# Design review: an antibody Fv against DNA primase

The target is DNA primase from Alphaproteobacteria: MTQSCASTLTRSLLGPDIFGAVNAAALPRLETLCRTWAPGGVTRGAEYLALNPTRNDRSIGSFCVNLRTGRWADFATGDAGGDPIALYAYLHGLKQIDAARRLALELGVAT

Starting Fv, numbered sequentially along each chain (H: heavy, L: light; target residues have no prefix): VH: QVQLVQSGAEVKKPGSSVKVSCKASGGTFKFLLDSWVRQAPGQGLEYLGWIFHINGSTKYNEKFKGRVTITADKSTSTAYMELSSLRSEDTAVYYCARLEFDFDQLSWKDFYWGQGTMVTVSS VL: DVVMTQSPLSLPVTLGQPASISCRSSQSVVLVENINGLYWFQQRPGQSPRRLIYKASDRDSGVPDRFSGSGSGTDFTLKISRVEAEDVGVYYCMQLRQTPYTFGQGTKLEIK

The predicted pose of the binder on its target:
């Protein structure tokens, strides 16, 4: 069975629709997610500042996630991304679609 | 509008050190790099390094690592660049530049330059 | 290091005519999909550099619309649709993707 009709249409629409749904679900929980993915950070206003777990980072402040928008950057490396899926992909070394699927499972988002 | 004002021209002997200051006025900054760039007479621009204001971390061009030290004093809004073991090829105009990151555009939106400081290294 | 290569290095132009400057990077300067860490600066004689273009194509505040930037990845172009006398100076591309940040060699624009 059953890929339903919605699943078949969703497959042809999965790129924009799954990304939008997962990113929207992640934003309200983003601080909690970031504290799991990059523990030991500090929140200052709308930004979460942490050690970047993808490198030998010893100073909090260069790796920053804006919790309102999901945009993030590492000012030491020049790495950046536009949304929580990109952040998850970056932190776990995944392709965007694989990150979207993994994050959907973590958030309980139907795919 | 941000203004960056640098210290005055210096004449130095080989082997000595120079410390150039860059005082900022205006603006409120959250994600700020104070950068240093130099330009030898008739030559192009060469990046020296930066200091990131949030955590004081620095990054230097490896060409100058060991000779360049970049610091900042937040209480006076002043950045400093010190170049040691001066050589005649270090004769250049030294610029400070202040970069502000914009998360909405994921880019260095604001990019302000000081007026430059001529450093002449001669016997 | 990312090497930035400009051509031409010298660009004599007749007033009112277009000018085009190429900048190529030794590796991609893409930060995220359509956002490039590529910037263009103008340095008029005797002055500090001034930013013209950020993100490869976005004009800075106060930059006339005769200036336009284009390109992505490794190939970038600055165009001036009609050169004016005030455009004399040296033009630099700069990448801000990877430290150390690097400039192209510069293109000297002169009125012939």

All structures and binding effects here are computed, not measured.

## Mutant 1

The mutations are S to L at position H:57 and F to M at position H:103. H:S57 only grazes S62, while H:F103 lies against C64, R71, W72, A73 and F75. Predicted affinity turns out much higher than for the starting design, and both mutations are kept.

H:L57 rests on A76, and H:M103 retains C64, W72 and A73. The new nonpolar contact may help, as may methionine's flexibility, but their effects cannot be separated.

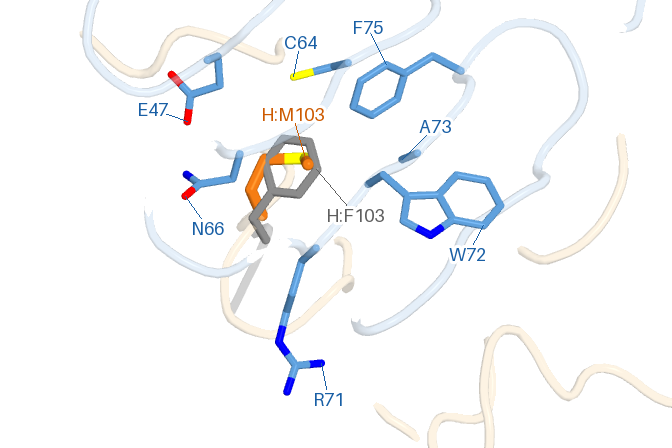
F to M at H:103 near C64, W72 and A73, with the old side chain gray, the new one orange and target residues blue. Dashes in these pictures mark polar contacts in a single prediction; the text goes by what most predictions agree on, which may be fewer bonds.

## Mutant 2

This mutant combines F to Y at H:101, M to D at H:103 and R to H at L:97. H:F101 touches A73 and F75, H:M103 touches C64, W72 and A73, and L:R97 hydrogen-bonds to the G78 backbone. Modelled association is strongly disfavored relative to the best design so far, which stands.

No reliable pose emerges. Burying aspartate against a largely nonpolar patch could be costly, though either other mutation may contribute.

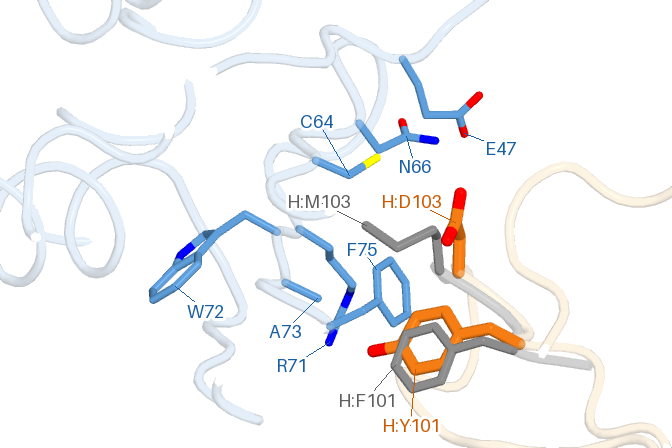
M to D at H:103 and F to Y at H:101, overlaid on the earlier pose near C64, W72, A73 and F75.

## Mutant 3

Here K to M at H:30 is examined, replacing a lysine that forms a salt bridge with E47. Predicted binding is enhanced, and the mutation is carried forward.

H:M30 lies along R44 and E47. Elsewhere, H:F31 reaches L49, H:M103 reaches E47, and H:K59 hydrogen-bonds to the A76 backbone. With opposite target charges side by side, a neutral chain probably fits because it can cover both without repelling R44.

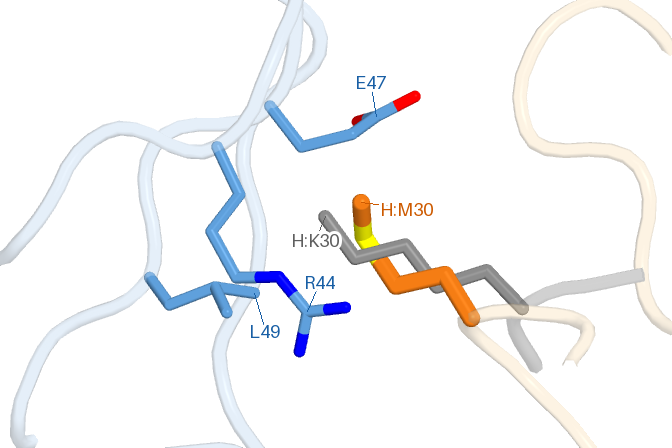
K to M at H:30, beside R44, E47 and L49.

## Mutant 4

The mutation is L to Y at H:32, where leucine makes no stable target contact. The model expects binding to hold, and the mutation is not adopted.

Tyrosine finds no lasting partner either, which probably explains the indifference. The contact of H:I54 with G61 and the hydrogen bond from H:K59 to A76 disappear without evident cost.

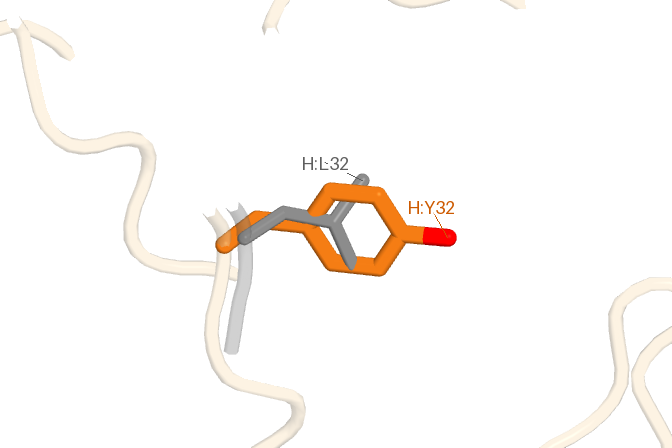
L to Y at H:32, with no target residue near enough to draw.

## Mutant 5

F to Y at H:101 is paired with V to F at L:32. H:F101 touches F75, and L:V32 sits against A80 and G81. Computed affinity turns out lower than for the best design so far, so neither is kept.

H:Y101 meets A73 and F75, and L:F32 shifts to G81 and G82. L:L31 loses A80, while H:N55 gains S59. The cost could come from burying a hydroxyl or from a bulky ring displacing the light-chain loop.

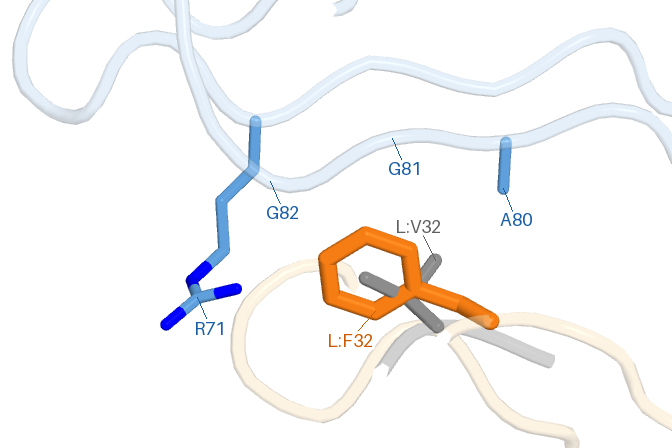
V to F at L:32, near A80, G81 and G82.

## Mutant 6

The mutations are M to R at H:30, N to D at H:55 and M to F at H:103. H:M30 touches R44 and E47, H:N55 hydrogen-bonds to S62, and H:M103 contacts E47, C64, N66, W72 and A73. Predicted association is heavily disfavored, and the best design so far stays.

H:R30 forms a salt bridge with E47 but brings positive charge close to R44. H:D55 touches G61 and bonds to the side chain and backbone of S62, and H:F103 recovers its original contacts. H:F31 loses L49, and H:K59 loses A76. Repulsion from R44 is a plausible cost, as is undoing part of mutant 1.

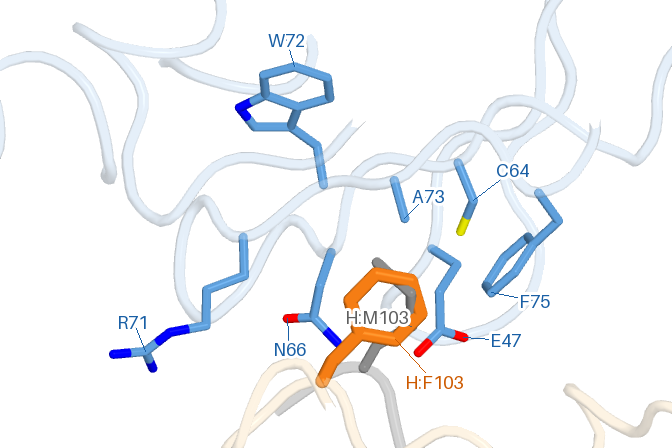
M to F at H:103, among C64, R71, W72, A73 and F75.

## Mutant 7

Here F to L at H:52 and F to I at H:101 are examined; both original rings lie against F75. Modelled binding is sharply diminished, and the pair is dropped.

The Fv cannot be placed with confidence. F75 may need broad aromatic neighbors that smaller, branched side chains cannot replace.

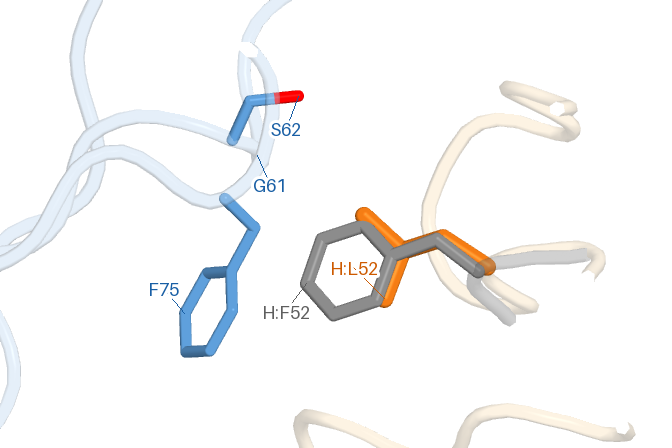
F to L at H:52, overlaid on the earlier pose near G61, S62 and F75.

## Mutant 8

This mutant carries N to D at H:55 and L to V at H:57. H:N55 hydrogen-bonds to S62, and H:L57 rests on A76. The model expects binding to fall, so both stay as they were.

H:D55 again touches G61 and adds a bond to the S62 backbone, while H:V57 only brushes S59, S62 and A76. Valine may be too short to cover A76, and aspartate's bonds may not repay the cost of stripping water from its charge.

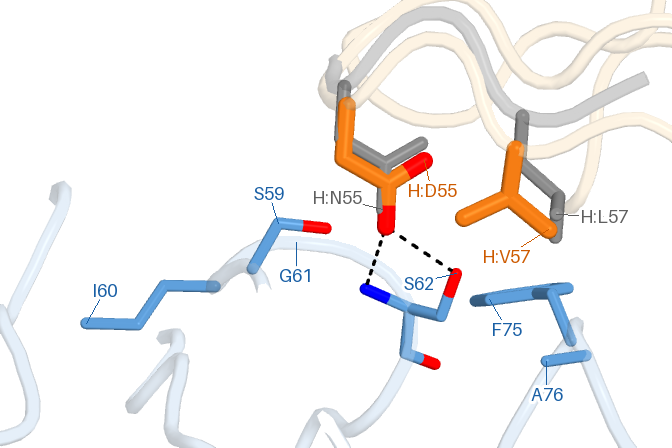
N to D at H:55 and L to V at H:57, near S59, G61, S62 and A76.

## Mutant 9

The mutations are F to Y at H:31, I to H at H:54 and F to R at H:101. H:F31 touches E47, L49, C64 and F75, H:I54 touches G61, and H:F101 touches F75. Predicted affinity turns out far lower, and none is retained.

There is no dependable pose to interpret. A charge replacing the ring beside F75 is a reasonable suspect, but it is not tested alone.

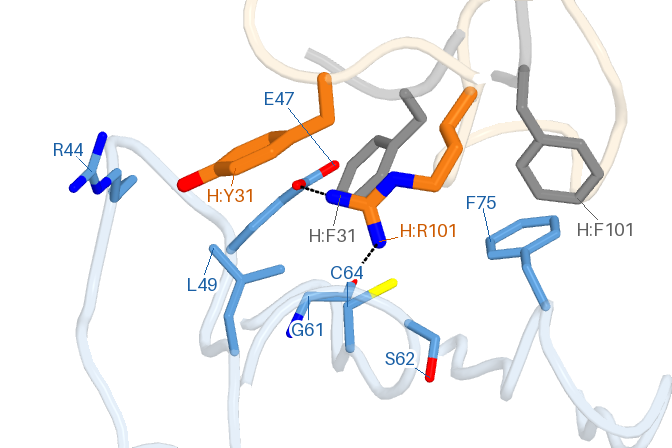
F to Y at H:31 and F to R at H:101, near E47, L49, C64 and F75.

## Mutant 10

F to N at H:31 joins F to I at H:101 and D to S at H:104. Both rings contact F75, with H:F31 also covering E47, L49 and C64. H:D104 hydrogen-bonds to N66 and makes a backbone hydrogen bond with R71. Computed association is strongly disfavored relative to the best design so far, which is unchanged.

The binding geometry is uncertain. Removing aromatic cover from F75 may be responsible, although the change at H:104 could also matter.

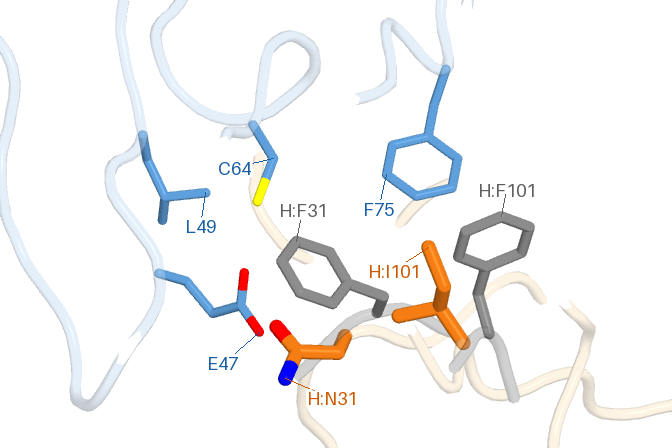
F to N at H:31 and F to I at H:101, overlaid on the earlier pose near E47, L49, C64 and F75.

## Mutant 11

Here M to Y at H:30 and F to Y at H:31 are examined. H:M30 lies along R44 and E47, and H:F31 spans E47, L49, C64 and F75. Predicted binding is diminished, and the mutant is set aside.

H:Y30 touches and hydrogen-bonds to R44 but leaves E47. H:Y31 bonds to E47 and keeps the old ring's contacts except L49. Adjacent tyrosines may fit this surface less closely, outweighing their new hydrogen bonds.

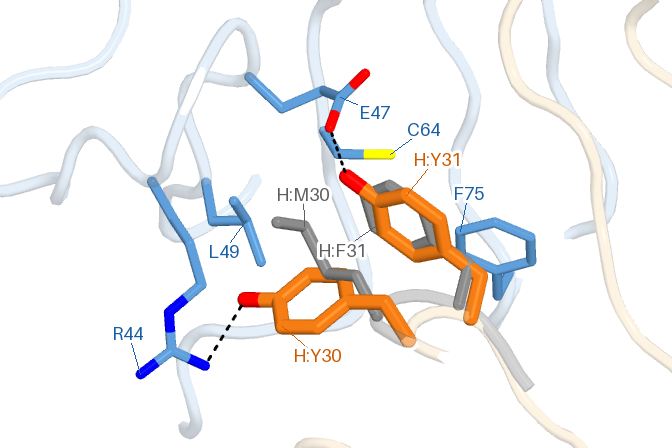
M to Y at H:30 and F to Y at H:31, near R44, E47, L49 and F75.

## Mutant 12

The mutations are V to F at L:32 and E to D at L:33. L:V32 touches A80 and G81, while L:E33 sits near the like charge of D83. Binding is expected to fall, and neither is adopted.

L:F32 moves to G81 and G82, and L:D33 has no persistent contact. L:R97 gains a salt bridge with D79, but hydrogen bonds from H:K59 to A76 and H:D104 to N66 are lost. These mixed changes do not clearly explain the result.

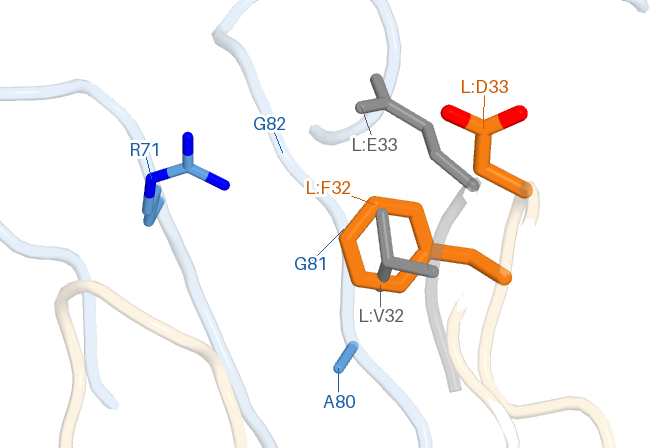
V to F at L:32 and E to D at L:33, near R71, A80, G81 and G82.

## Mutant 13

W to V at H:108 comes with I to W at L:35. H:W108 lies against F75, whereas L:I35 just skims R71. Modelled affinity turns out much lower, and both are discarded.

No trustworthy complex is obtained. Valine may leave a gap beside F75, or the new tryptophan may crowd R71.

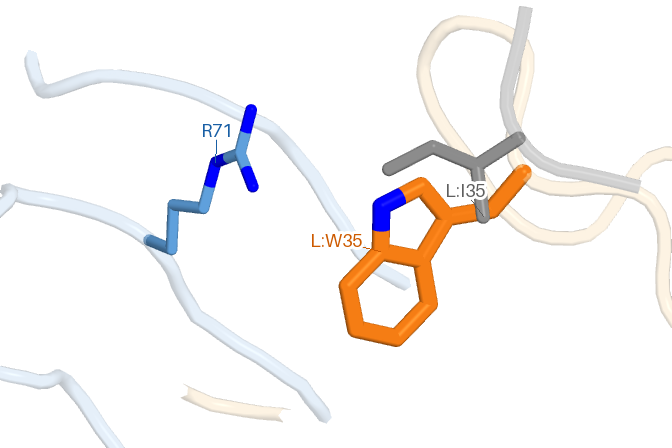
I to W at L:35, overlaid on the earlier pose beside R71.

## Mutant 14

The mutation is F to I at H:52, whose ring contacts F75. Predicted association is strongly disfavored relative to the best design so far, so phenylalanine stays.

H:I52 touches S62 instead of F75. H:N55 loses its bond to S62 and H:K59 leaves A76, while H:W50 picks up A76 and H:N55 picks up S59. This single mutation suggests that the ring both covers F75 and positions its own loop. Losing that ring may also have hurt mutant 7.

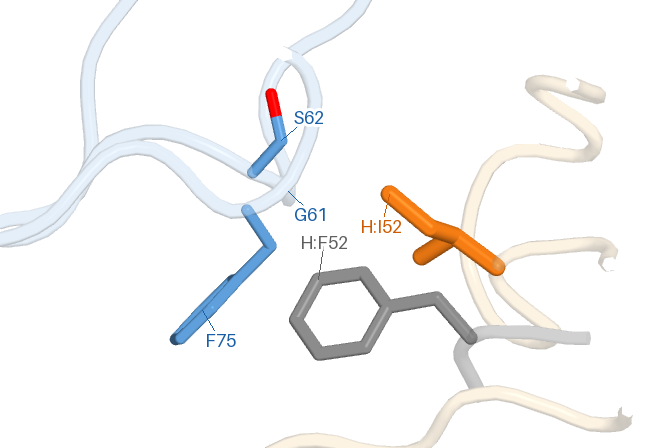
F to I at H:52, near G61, S62 and F75.

## Mutant 15

Here F to Y at H:31, I to L at H:54 and D to N at H:110 are examined. H:F31 touches E47, L49, C64 and F75, H:I54 touches G61, and H:D110 has no stable target contact. Computed binding is enhanced, and this becomes the best design so far.

H:Y31 hydrogen-bonds to E47 and, unlike in mutant 11, keeps all the ring's contacts. H:L54 holds G61 and reaches L49, which H:M30 now also touches. H:N110 remains unengaged. L:R97 gains the D79 salt bridge, while H:M103 leaves E47 and the hydrogen bonds to A76 and N66 lapse. Fuller cover of L49 together with the E47 bond may explain the gain, but no mutation can be credited alone.

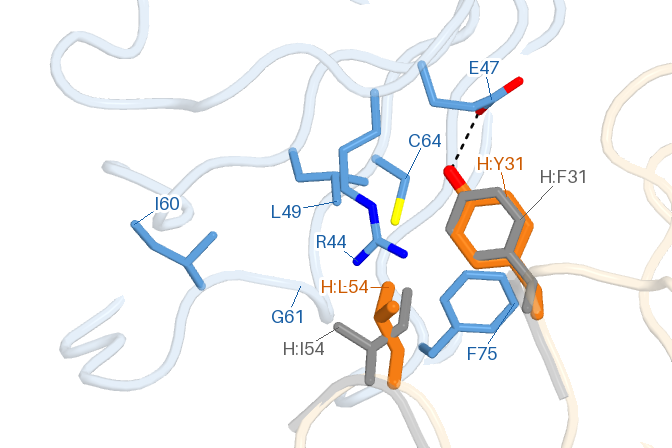
F to Y at H:31 and I to L at H:54, near E47, L49, G61 and F75.

## Mutant 16

V to F at L:32 is made by itself, replacing the valine against A80 and G81. The model expects binding to hold, and valine is retained.

L:F32 again contacts G81 and G82, apparently an even trade. This points toward the accompanying mutations, at H:101 and L:33, as the costs in mutants 5 and 12, although the background has since changed.

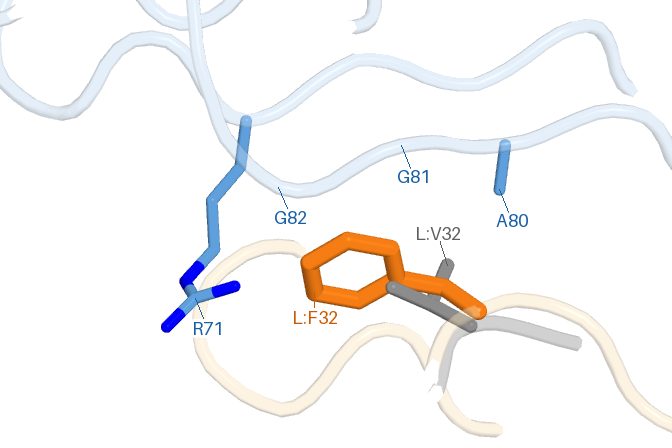
V to F at L:32, beside R71, A80, G81 and G82.

## Mutant 17

The mutations are Y to V at H:31, W to F at H:50 and F to S at H:52. H:Y31 bonds to E47 and covers E47, L49, C64 and F75. H:W50 grazes F75, and H:F52 lies against it. Predicted affinity turns out far lower, and none is kept.

The model settles on no convincing pose. Shrinking several neighbors of F75 probably dismantles the pocket around it, consistent with mutant 14.

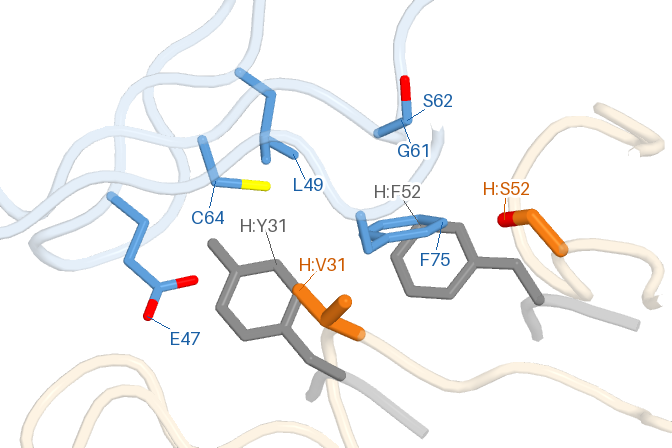
Y to V at H:31 and F to S at H:52, near E47, L49, S62 and F75.

## The final design

The best design overall is mutant 15: VH: QVQLVQSGAEVKKPGSSVKVSCKASGGTFMYLLDSWVRQAPGQGLEYLGWIFHLNGLTKYNEKFKGRVTITADKSTSTAYMELSSLRSEDTAVYYCARLEFDMDQLSWKNFYWGQGTMVTVSS VL: DVVMTQSPLSLPVTLGQPASISCRSSQSVVLVENINGLYWFQQRPGQSPRRLIYKASDRDSGVPDRFSGSGSGTDFTLKISRVEAEDVGVYYCMQLRQTPYTFGQGTKLEIK

It carries K to M at H:30, F to Y at H:31, I to L at H:54, S to L at H:57, F to M at H:103 and D to N at H:110. Its interface is modelled with confidence, and its predicted binding is far better than the starting design's.

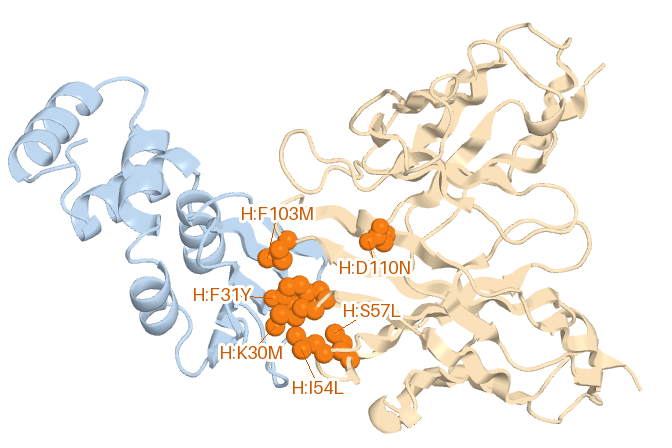
The final complex, with the target pale blue, the binder pale orange and side chains that differ from the start as orange spheres.

## What this target wants

The predictions favor an aromatic enclosure for F75, built from H:Y31, H:F52, H:F101 and H:W108. The evidence is cleanest for H:F52, since the others change only in combinations.

Around that core, they favor neutral, mostly nonpolar side chains: methionine at H:30 across R44 and E47, leucine at H:54 against L49 and G61, leucine at H:57 on A76, and methionine at H:103 on W72. Only the H:30 benefit is isolated. Polar contacts complete the modelled site, pairing H:Y31 with E47, H:N55 with S62, H:D104 with R68 and R71, and L:R97 with G78 and D79.

H:32 and L:32 tolerate an aromatic ring without gain. Above all, the predictions argue against replacing the rings around F75 with smaller or charged side chains. More tentatively, they disfavor positive charge beside R44 and aspartate at H:55 or H:103. An added hydrogen bond or salt bridge does not reliably improve predicted binding when nearby packing is lost.